Target, an ArsR family transcriptional regulator from Tistrella (the sequence may be one domain of it): MTERDLTDRMDPAAGRRLAILRILIDQDGAANESVIGTNLWALQYRGLASAPDTVRADLDHLRDAGLVRTDWYRGMVMGAEITPRGRLYLRRQVPAVPGVAYPLIGD
Starting binder, an antibody Fv with heavy chain (VH) and light chain (VL): VH: QVQLQQSGAELVRPGTSVKISCKASGYKFINNYIGWVKQRPGHGLEWIGDIDLIKGETNYNEKFKGKATLTADTSSSTAYMQLSSLTSEDSAVYFCATWRIRKEYWGQGTTLTVSS VL: DIQMTQSSSSFSVSLGDRTTITCKASEDLGNKLAWFQQKPGNAPRLLISGASRLQTGVPSRFSGSGSGKDYTLSITSLQTEDVATYYCQQMQNEDGTFGGGTKLEIK

Folding the sequences together gives this model.
């Protein structure tokens, strides 16, 4: 396997977005960007990968895919809640979506 | 399920300090911002500030810098607001609030009376 | 500082009528505006965030509209339980300025 082939099989943004859905489950279905960023950092998404702008872009992507709802606390802090479709995604009960890793069988 | 229980009414003298508590239950405390609001009769509502419990960061309305200090104790799921150098202008009902997506939860209010 | 003006301090309306409450800001808020309801002896209740996002459990007869500096809360088919004071709040900056409130009474 070439280094390019390994990189194509491992999309850090797609994995990170799946991890956000799992973080939301662990937080009883909802979390703000501060909680999400801290949990991503603990999962070894370091530097810009857990920065507020990255979390916000990931939440926009997940919202556009119908996997989360988003809102703003006082216009300053983004929050997200996993949708019923997002819960089904974690169970492989809806089709894979672009830019979000699909859960492995047995998860 | 989220509930915010505030400490009881306070009657205090001018020039002293007071600390009002806001205890959260029914959800993970650190998953919240806790905001604080002042309400005086005839003056409507005033935003004091908030605290991000996971980062420990605070934001204040400029009017309340030096007057209010927001802290929290995550082990007891309690947020605090300390008001210093009390005057009669500080006599009000104070509310805490926390947020979940498209729903805010409020404490019952704490009445502070500053009297000589 | 951002000034928030609610032009009417109070007014009386008939049951079942449509009512609007206005809020004007001294600066463009970018839709970072909230509406609250408060009854005597109670904490405020968040109705609308982001100028138009209806909060969970709030009746659909409530709606928010507007942009820039001018915002409106609408209540269709007014009910007796809608007797309250209504506040707007700007969320553009950390001062979080409230409007002066508009008290709604039934004739």
């Amino acid at each position: 396997m070439t280094e390019r082939d390994l990189t194509d099989r491992m999309d850090p943004a797609a994995g990170r977005r799946l991890a956000i859905l799992r973080i939301l489950i662990d937080q009883d279905g909802a979390a703000n960007e501060s909680v999400i960023g801290t949990n991503l950092w603990a999962l070894q998404y370091r530097g810009l990968a857990s920065a507020p702008d990255t979390v916000r872009a990931d939440l926009d992507h997940l919202r556009d895919a119908g996997l989360v709802r988003t809102d703003w606390y006082r216009g300053m802090v983004m929050g997200a809640e996993i949708t019923p479709r997002g819960r089904l995604y974690l169970r492989r009960q809806v089709p894979a979506v672009p830019g979000v890793a699909y859960p492995l069988i047995g998860d | 399920q989220v509930q915010l229980q505030q400490s009881g009414a306070e009657l205090v003298r001018p020039g002293t300090s007071v600390k009002i508590s806001c205890k959260a239950s029914g959800y993970k405390f650190i998953n919240n911002y806790i905001g604080w609001v002042k309400q005086r009769p005839g003056h409507g509502l005033e935003w004091i500030g908030d605290i991000d419990l996971i980062k420990g960061e605070t934001n204040y309305n400029e009017k309340f810098k030096g007057k209010a200090t927001l802290t929290a104790d995550t082990s007891s799921s309690t947020a605090y607001m300390q008001l210093s150098s009390l005057t009669s202008e500080d006599s009000a009902v104070y509310f805490c609030a926390t947020w979940r997506i498209r729903k805010e939860y409020w404490g019952q209010g704490t009445t502070l009376t500053v009297s000589s | 500082d951002i000034q928030m003006t609610q032009s009417s301090s109070s007014f009386s309306v008939s049951l079942g009528d449509r009512t609007t409450i206005t809020c004007k800001a001294s600066e463009d808020l970018g839709n970072k505006l909230a509406w609250f309801q408060q009854k005597p002896g109670n904490a405020p209740r968040l109705l609308i965030s982001g100028a138009s996002r209806l909060q969970t459990g709030v009746p659909s007869r409530f709606s928010g509209s507007g942009s820039g500096k001018d915002y409106t809360l609408s209540i269709t088919s007014l009910q007796t339980e809608d007797v309250a004071t209504y506040y707007c709040q700007q969320m553009q900056n950390e001062d979080g300025t409230f409007g002066g409130g508009t008290k709604l009474e039934i004739k």

Everything below, structures and rankings alike, came from computer prediction; no binding was tested in an assay. Residues were numbered sequentially along each chain as shown. Each mutant was built from the incumbent, meaning the best design so far, and compared with it.

The site combined helix residues (D26, Q27, S34, V35, T38), strand residues (A30 to N32, R69 to Y73, V77 to E81) and loop residues (D28, G29, R74, G75). It was a mixed surface: acidic at D71 and E81, basic at R69 and R74, with greasy or aromatic patches between them.

In the starting model, the heavy chain covered most of this. Y33 in CDR-H1 lay against target N32, Y73 and V77. In CDR-H2, I54 met V35 and T38, K55 lay on S34, and D52 hydrogen-bonded to S34. In CDR-H3, W99 and I101 covered the strands, R100 hydrogen-bonded to the backbone of D28, and R102 formed a salt bridge with D71. From the light chain, R53 made a second salt bridge with D71 and S49 hydrogen-bonded to it, while Q89 and M91 met R74.

## Trial 1: heavy-chain I101T

The substitution was I101T, in heavy-chain CDR-H3, and the mutant ranked worse than the incumbent in the prediction. I101 had packed against target D71, A80 and E81. T101 kept only E81 and added a hydrogen bond to the backbone of A80. Light-chain R53 also lost its salt bridge with D71 and sat near R69, a like charge. A likely reason is that the polar threonine suited this patch less well than a greasy side chain. The incumbent stayed.

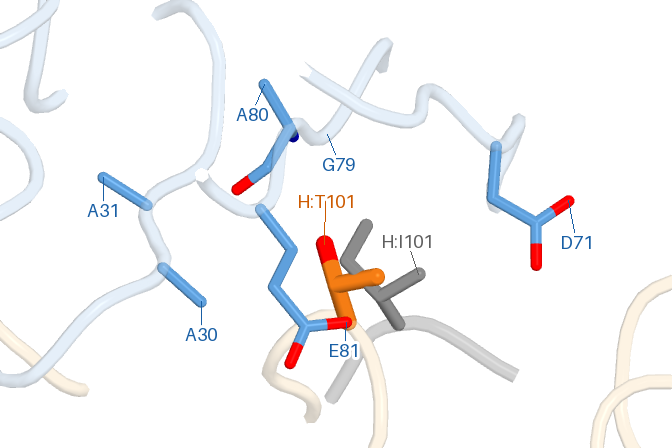
Heavy-chain I101T, with the old side chain in gray, the new one in orange and target residues A30, A31, D71, G79, A80 and E81 in blue. Here and below, any dashes link polar atoms that lie close in one sampled model; the text counts only contacts that most of the models share.

## Trial 2: heavy-chain K55E

K55E, in heavy-chain CDR-H2, was predicted to weaken binding by a large margin. K55 had rested on target S34, whereas E55 could not be placed reliably in the model, so its new contacts are unknown. The substitution swapped a positive charge for a negative one, which may have been unfavorable here, but the lost contact with S34 was too small to explain so large a drop. The design was left unchanged.

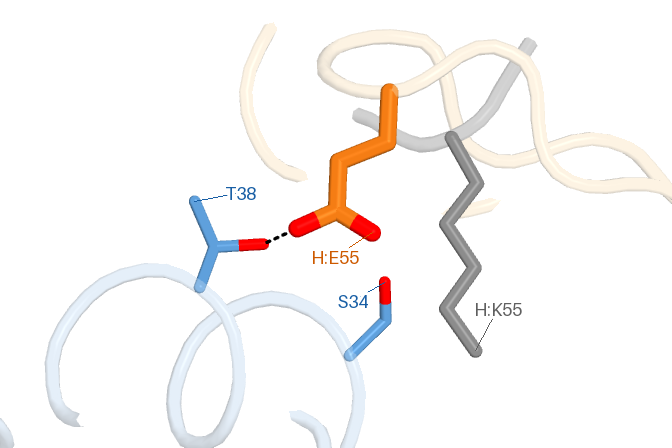
Heavy-chain K55E, shown with target residues S34 and T38.

## Trial 3: heavy-chain Y33I

Y33I replaced an aromatic side chain in heavy-chain CDR-H1, and the mutant came out behind in the prediction. Y33 had touched target N32, Y73 and V77; I33 held on to Y73 alone. Nearby, heavy-chain I54 lost its contact with V35. The probable cause is the loss of the broad aromatic ring, which isoleucine, though greasy, could not replace. Y33 was retained.

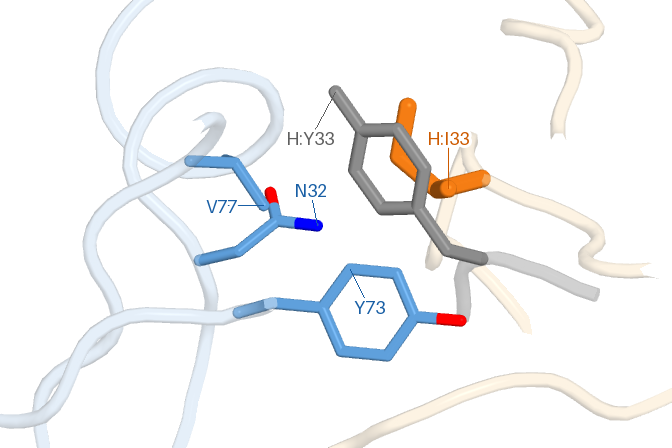
Heavy-chain Y33I, shown with target residues N32, Y73 and V77.

## Trial 4: light-chain M91T

M91T, in light-chain CDR-L3, was predicted to strengthen binding, and this mutant became the new incumbent. Both M91 and T91 lay against target R74, so the direct contact survived the change to a smaller, polar side chain. Around it, heavy-chain D50 gained a salt bridge with R74, while light-chain Q89 lost its hydrogen bond to R74 and heavy-chain W99 lost D71. The new pairing of opposite charges probably outweighed those losses.

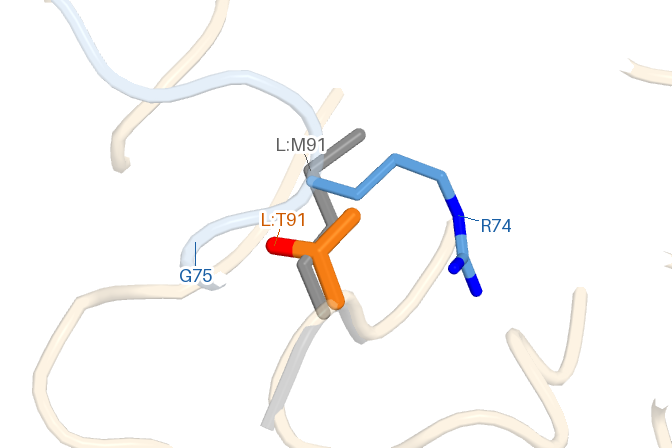
Light-chain M91T, shown with target residues R74 and G75.

## Trial 5: light-chain S49F

S49F, at a light-chain framework position, scored far below the incumbent in the prediction. S49 had hydrogen-bonded to target D71; F49 only grazed it. Light-chain R53 also stopped packing against D71, although heavy-chain I101 picked up A30 and G79. Putting a large, nonpolar ring beside an acidic residue, in place of a small polar side chain, is a plausible reason. S49 remained in the design.

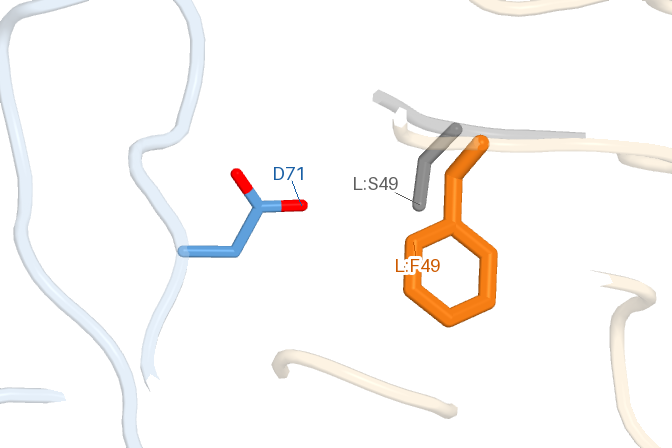
Light-chain S49F, with the old binder laid onto the new pose and target residue D71 shown.

## Trial 6: heavy-chain R100L

R100L, in heavy-chain CDR-H3, was expected to reduce affinity. R100 had hydrogen-bonded to the backbone of target D28. L100 could not, and lay against A30, A31 and N32 instead. Heavy-chain I54 lost V35 and R102 no longer packed on D71, while heavy-chain N59 gained M76 and light-chain T91 gained a backbone hydrogen bond with G75. The added greasy contact seemingly did not make up for the lost polar one. The incumbent kept R100.

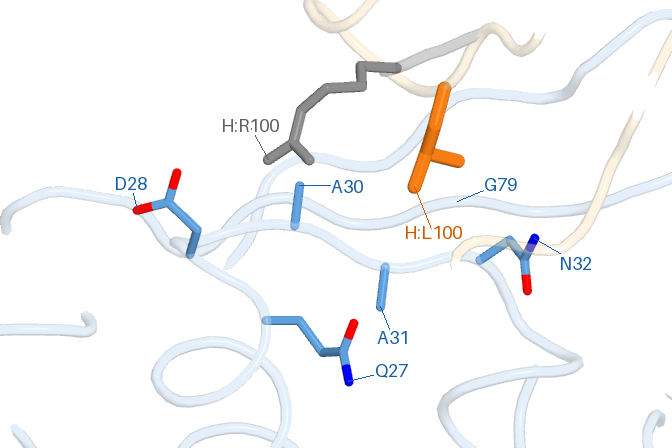
Heavy-chain R100L, shown with target residues Q27, D28, A30, A31, N32 and G79.

## Trial 7: heavy-chain I54H + R100G and light-chain K32R

This mutant joined I54H in CDR-H2 and R100G in CDR-H3 of the heavy chain with K32R in light-chain CDR-L1, and it ranked far worse in the prediction. H54 kept target S34 and T38, adding a hydrogen bond to T38, but lost V35. G100 had no lasting contact with the target, so the hydrogen bond to D28 was gone. R32 lay against G75 just as K32 had. Losing the R100 side chain may have mattered most, but the trial could not separate the three substitutions. None was carried forward.

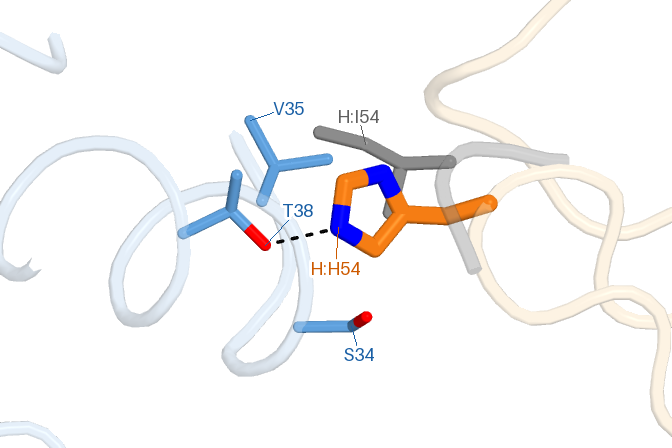
Heavy-chain I54H from the triple mutant, shown with target residues S34, V35 and T38.

## Trial 8: heavy-chain Y33D + R102M and light-chain R53P

Here Y33D in CDR-H1 and R102M in CDR-H3 of the heavy chain were combined with R53P in light-chain CDR-L2, and the mutant was predicted to weaken binding. D33 made a hydrogen bond to target N32 but lost V77. Where R102 had packed against D71, M102 just brushed it, and P53 lost the salt bridge that R53 had made with D71. Removing two positive charges near this acidic residue is a reasonable explanation, though the share owed to each substitution is unknown. All three were dropped.

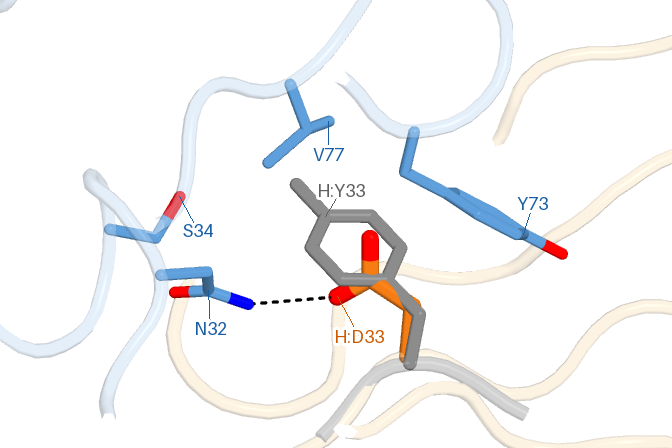
Heavy-chain Y33D from the triple mutant, shown with target residues N32, S34, Y73 and V77.

## Trial 9: heavy-chain Y33L

Y33L, in heavy-chain CDR-H1, scored far below the incumbent in the prediction. L33 touched target Y73 and V77 but not N32. Heavy-chain I54 lost both V35 and T38, while heavy-chain N32 gained V35. As with Y33I, a greasy side chain without an aromatic ring appeared to be a poor substitute, although the contacts alone don't show why this drop was the larger one. Y33 stayed in place.

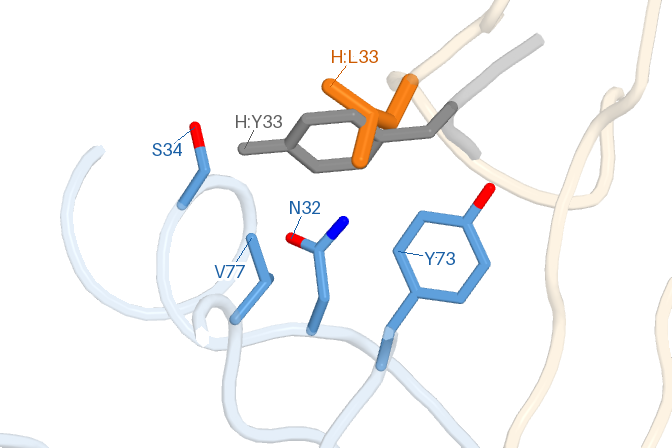
Heavy-chain Y33L, shown with target residues N32, S34, Y73 and V77.

## Trial 10: heavy-chain D50L and light-chain R53V + G96A

D50L in heavy-chain CDR-H2 was paired with R53V in CDR-L2 and G96A in CDR-L3 of the light chain, and the mutant came out behind in the prediction. D50 had formed a salt bridge with target R74; L50 packed against M76 instead. V53 lost the salt bridge with D71, and A96 made no lasting contact. Heavy-chain E104 and light-chain Q89 both gained bonds to R74, which evidently did not compensate. The loss of two charged pairings probably hurt, but their effects can't be told apart. The incumbent was unchanged.

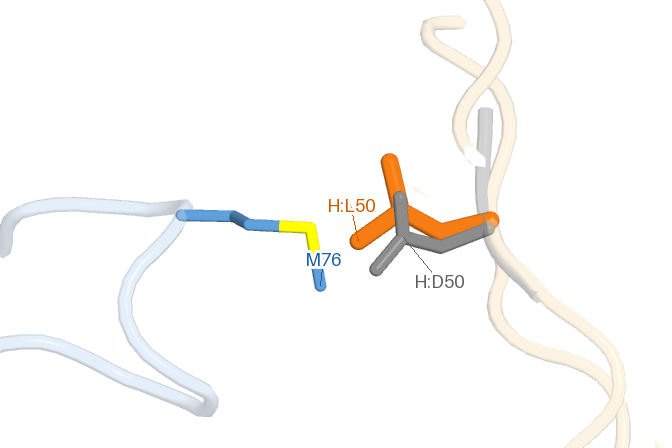
Heavy-chain D50L from the triple mutant, with the old binder laid onto the new pose and target residue M76 shown.

## Trial 11: heavy-chain G35A and light-chain R53L + T91S

G35A in heavy-chain CDR-H1, with R53L in CDR-L2 and T91S in CDR-L3 of the light chain, gave a mutant that ranked worse in the prediction. A35 only skimmed target Y73, and S91 lay against R74 as T91 had. L53 still packed on D71 but, being uncharged, could not form the salt bridge. That loss is the clearest candidate cause, though the substitutions were not tested separately. The previous design stood.

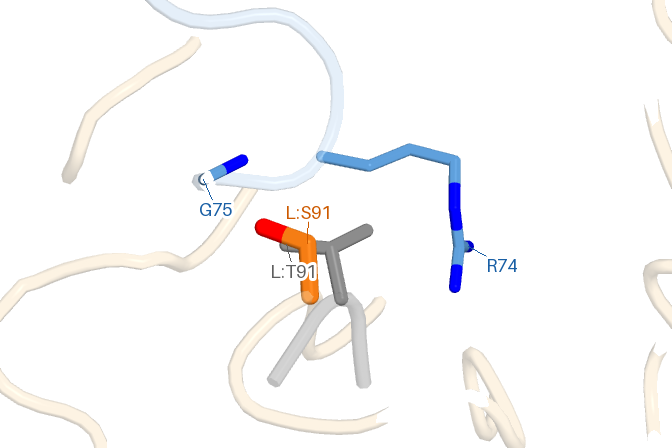
Light-chain T91S from the triple mutant, shown with target residues R74 and G75.

## Trial 12: heavy-chain I54H + I101V + K103R

These three heavy-chain substitutions, I54H in CDR-H2 with I101V and K103R in CDR-H3, were together predicted to strengthen binding by a large margin, and the mutant became the incumbent. H54 hydrogen-bonded to target S34 and T38 and still lay against V35. V101 kept the contacts of I101 with T70, D71, A80 and E81 and added G79. K103 had made no lasting contact, whereas R103 formed a salt bridge with E81.

Heavy-chain K28 also gained Q27 and a backbone hydrogen bond to D28, although Y33 lost V77 and D52 lost S34. The added polar and charged contacts may account for the gain, but no single substitution can be credited.

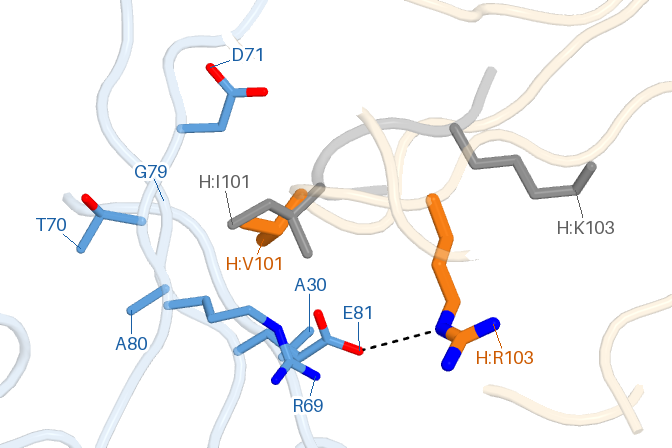
Heavy-chain I101V and K103R from the triple mutant, shown with target residues A30, R69, T70, D71, G79, A80 and E81.

## Trial 13: heavy-chain R100G

R100G, in heavy-chain CDR-H3, was expected to reduce affinity greatly. In the new incumbent, the R100 side chain hydrogen-bonded to the backbone of target Q27, D28 and A30 and packed against A30. Glycine has no side chain to do any of this, which is the likely reason, although the model could not place G100 reliably. The result fits the earlier triple mutant that carried R100G, and also R100L. R100 was kept.

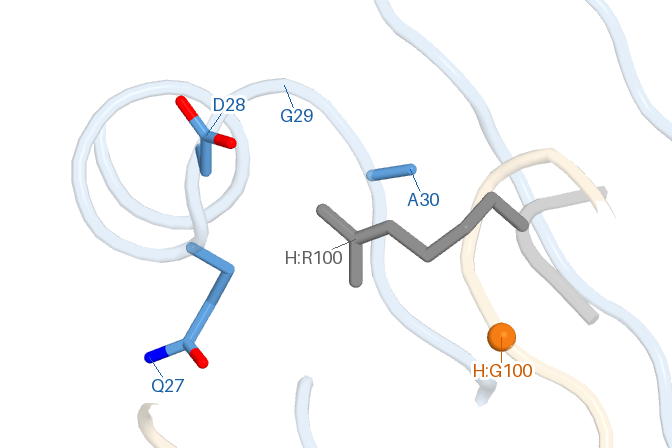
Heavy-chain R100G, shown with target residues Q27, D28, G29 and A30.

## Trial 14: heavy-chain K55S

K55S, in heavy-chain CDR-H2, ranked far worse in the prediction. K55 had only skimmed target S34, and S55 had no lasting contact at all. Further away, heavy-chain R100 lost its hydrogen bond to the backbone of A30 and R102 lost its salt bridge with D71, while Y33 gained V77. Like K55E, this substitution removed a positive charge, which may be the common thread, but the contacts at position 55 don't explain the size of the effect. The incumbent held.

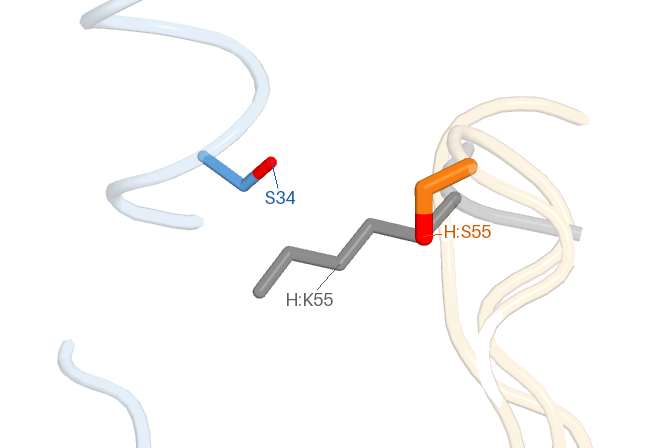
Heavy-chain K55S, shown with target residue S34.

## Trial 15: heavy-chain K28R + N32G + Y33L

K28R, N32G and Y33L, all in heavy-chain CDR-H1, together scored below the incumbent in the prediction. R28 kept the hydrogen bond to the backbone of target D26 and gained a salt bridge with D28, but lost Q27 and the backbone hydrogen bond to D28. Neither N32 nor G32 made lasting contact. L33 touched Y73 and V77, while D50 lost its hydrogen bond to Y73 and R100 lost A30. Losing the aromatic ring at 33 probably contributed, in line with Y33L alone, but the trial did not isolate it. No change was kept.

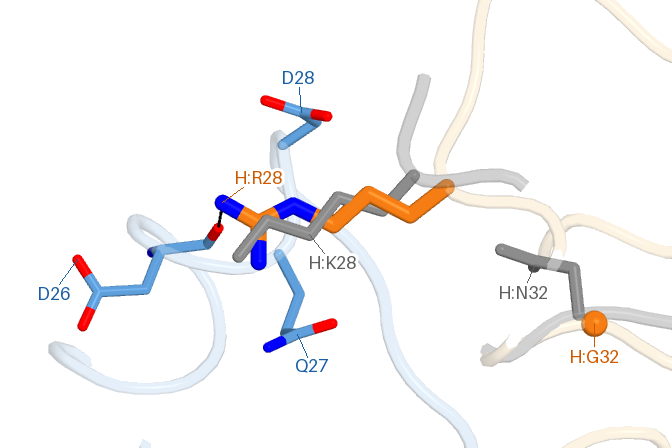
Heavy-chain K28R and N32G from the triple mutant, shown with target residues D26, Q27 and D28.

## Trial 16: heavy-chain Y27N

Y27N, in heavy-chain CDR-H1, was predicted to weaken binding by a large margin. Both Y27 and N27 merely grazed target D28, so direct contact does not explain the result. The losses lay elsewhere: the K28 backbone hydrogen bond to D28, the V101 contact with D71, and the R102 hydrogen bond to the backbone of T70. Perhaps the large aromatic ring helped to support the binding surface, but that is only an inference. Y27 was retained.

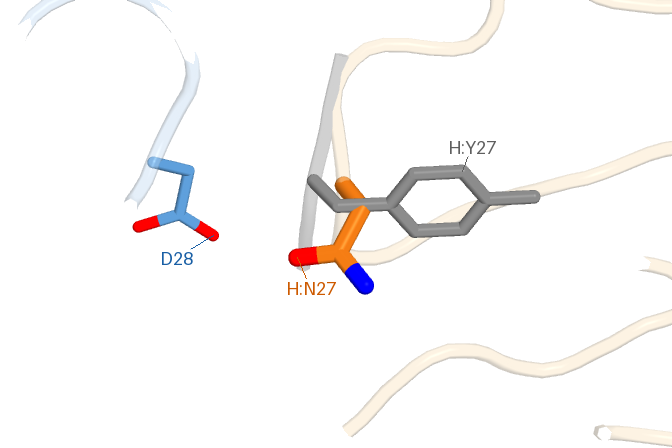
Heavy-chain Y27N, shown with target residue D28.

## The best design

The best design was the mutant from trial 12. It differed from the start by heavy-chain I54H + I101V + K103R and light-chain M91T, and ranked far better than the start in the prediction.

Best design, heavy chain and light chain: VH: QVQLQQSGAELVRPGTSVKISCKASGYKFINNYIGWVKQRPGHGLEWIGDIDLHKGETNYNEKFKGKATLTADTSSSTAYMQLSSLTSEDSAVYFCATWRVRREYWGQGTTLTVSS VL: DIQMTQSSSSFSVSLGDRTTITCKASEDLGNKLAWFQQKPGNAPRLLISGASRLQTGVPSRFSGSGSGKDYTLSITSLQTEDVATYYCQQTQNEDGTFGGGTKLEIK

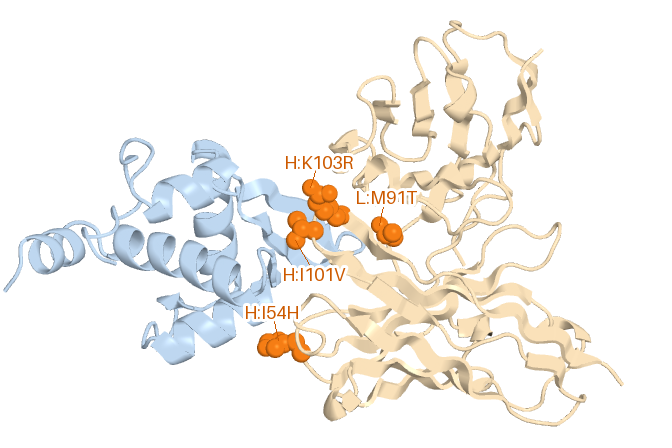
The whole final complex, with the target in pale blue, the binder in pale orange and the side chains that differ from the start as orange spheres.

## What this target wants from a binder

The predictions favored a heavy chain that carried most of the interface. At heavy-chain 33 they favored an aromatic tyrosine against target Y73: isoleucine and leucine each fell behind alone, and aspartate did so in a combination. At heavy-chain 100 they favored arginine, whose side chain reached the backbone of target Q27, D28 and A30; leucine and glycine both did worse.

Target D71 called for positive charge, supplied by heavy-chain R102 and light-chain R53, with the small, polar light-chain S49 beside them. Every mutant that replaced R53 ranked worse, but always alongside other substitutions, so that lesson is tentative. A bulky phenylalanine at 49 is best avoided.

Heavy-chain 101 suited a greasy side chain, isoleucine or valine, better than threonine. Valine there, histidine at 54 and arginine at 103, facing E81, were favored as a set, and their separate worth is unknown. Near target R74, threonine at light-chain 91 was favored over methionine, and an acidic heavy-chain D50 looked useful, though it was replaced only in a combination.

Finally, the predictions favored leaving heavy-chain K55 and Y27 alone. Both touched the target only lightly in the best design, yet replacing either was costly, a reminder that a small contact does not mean a position is free to change.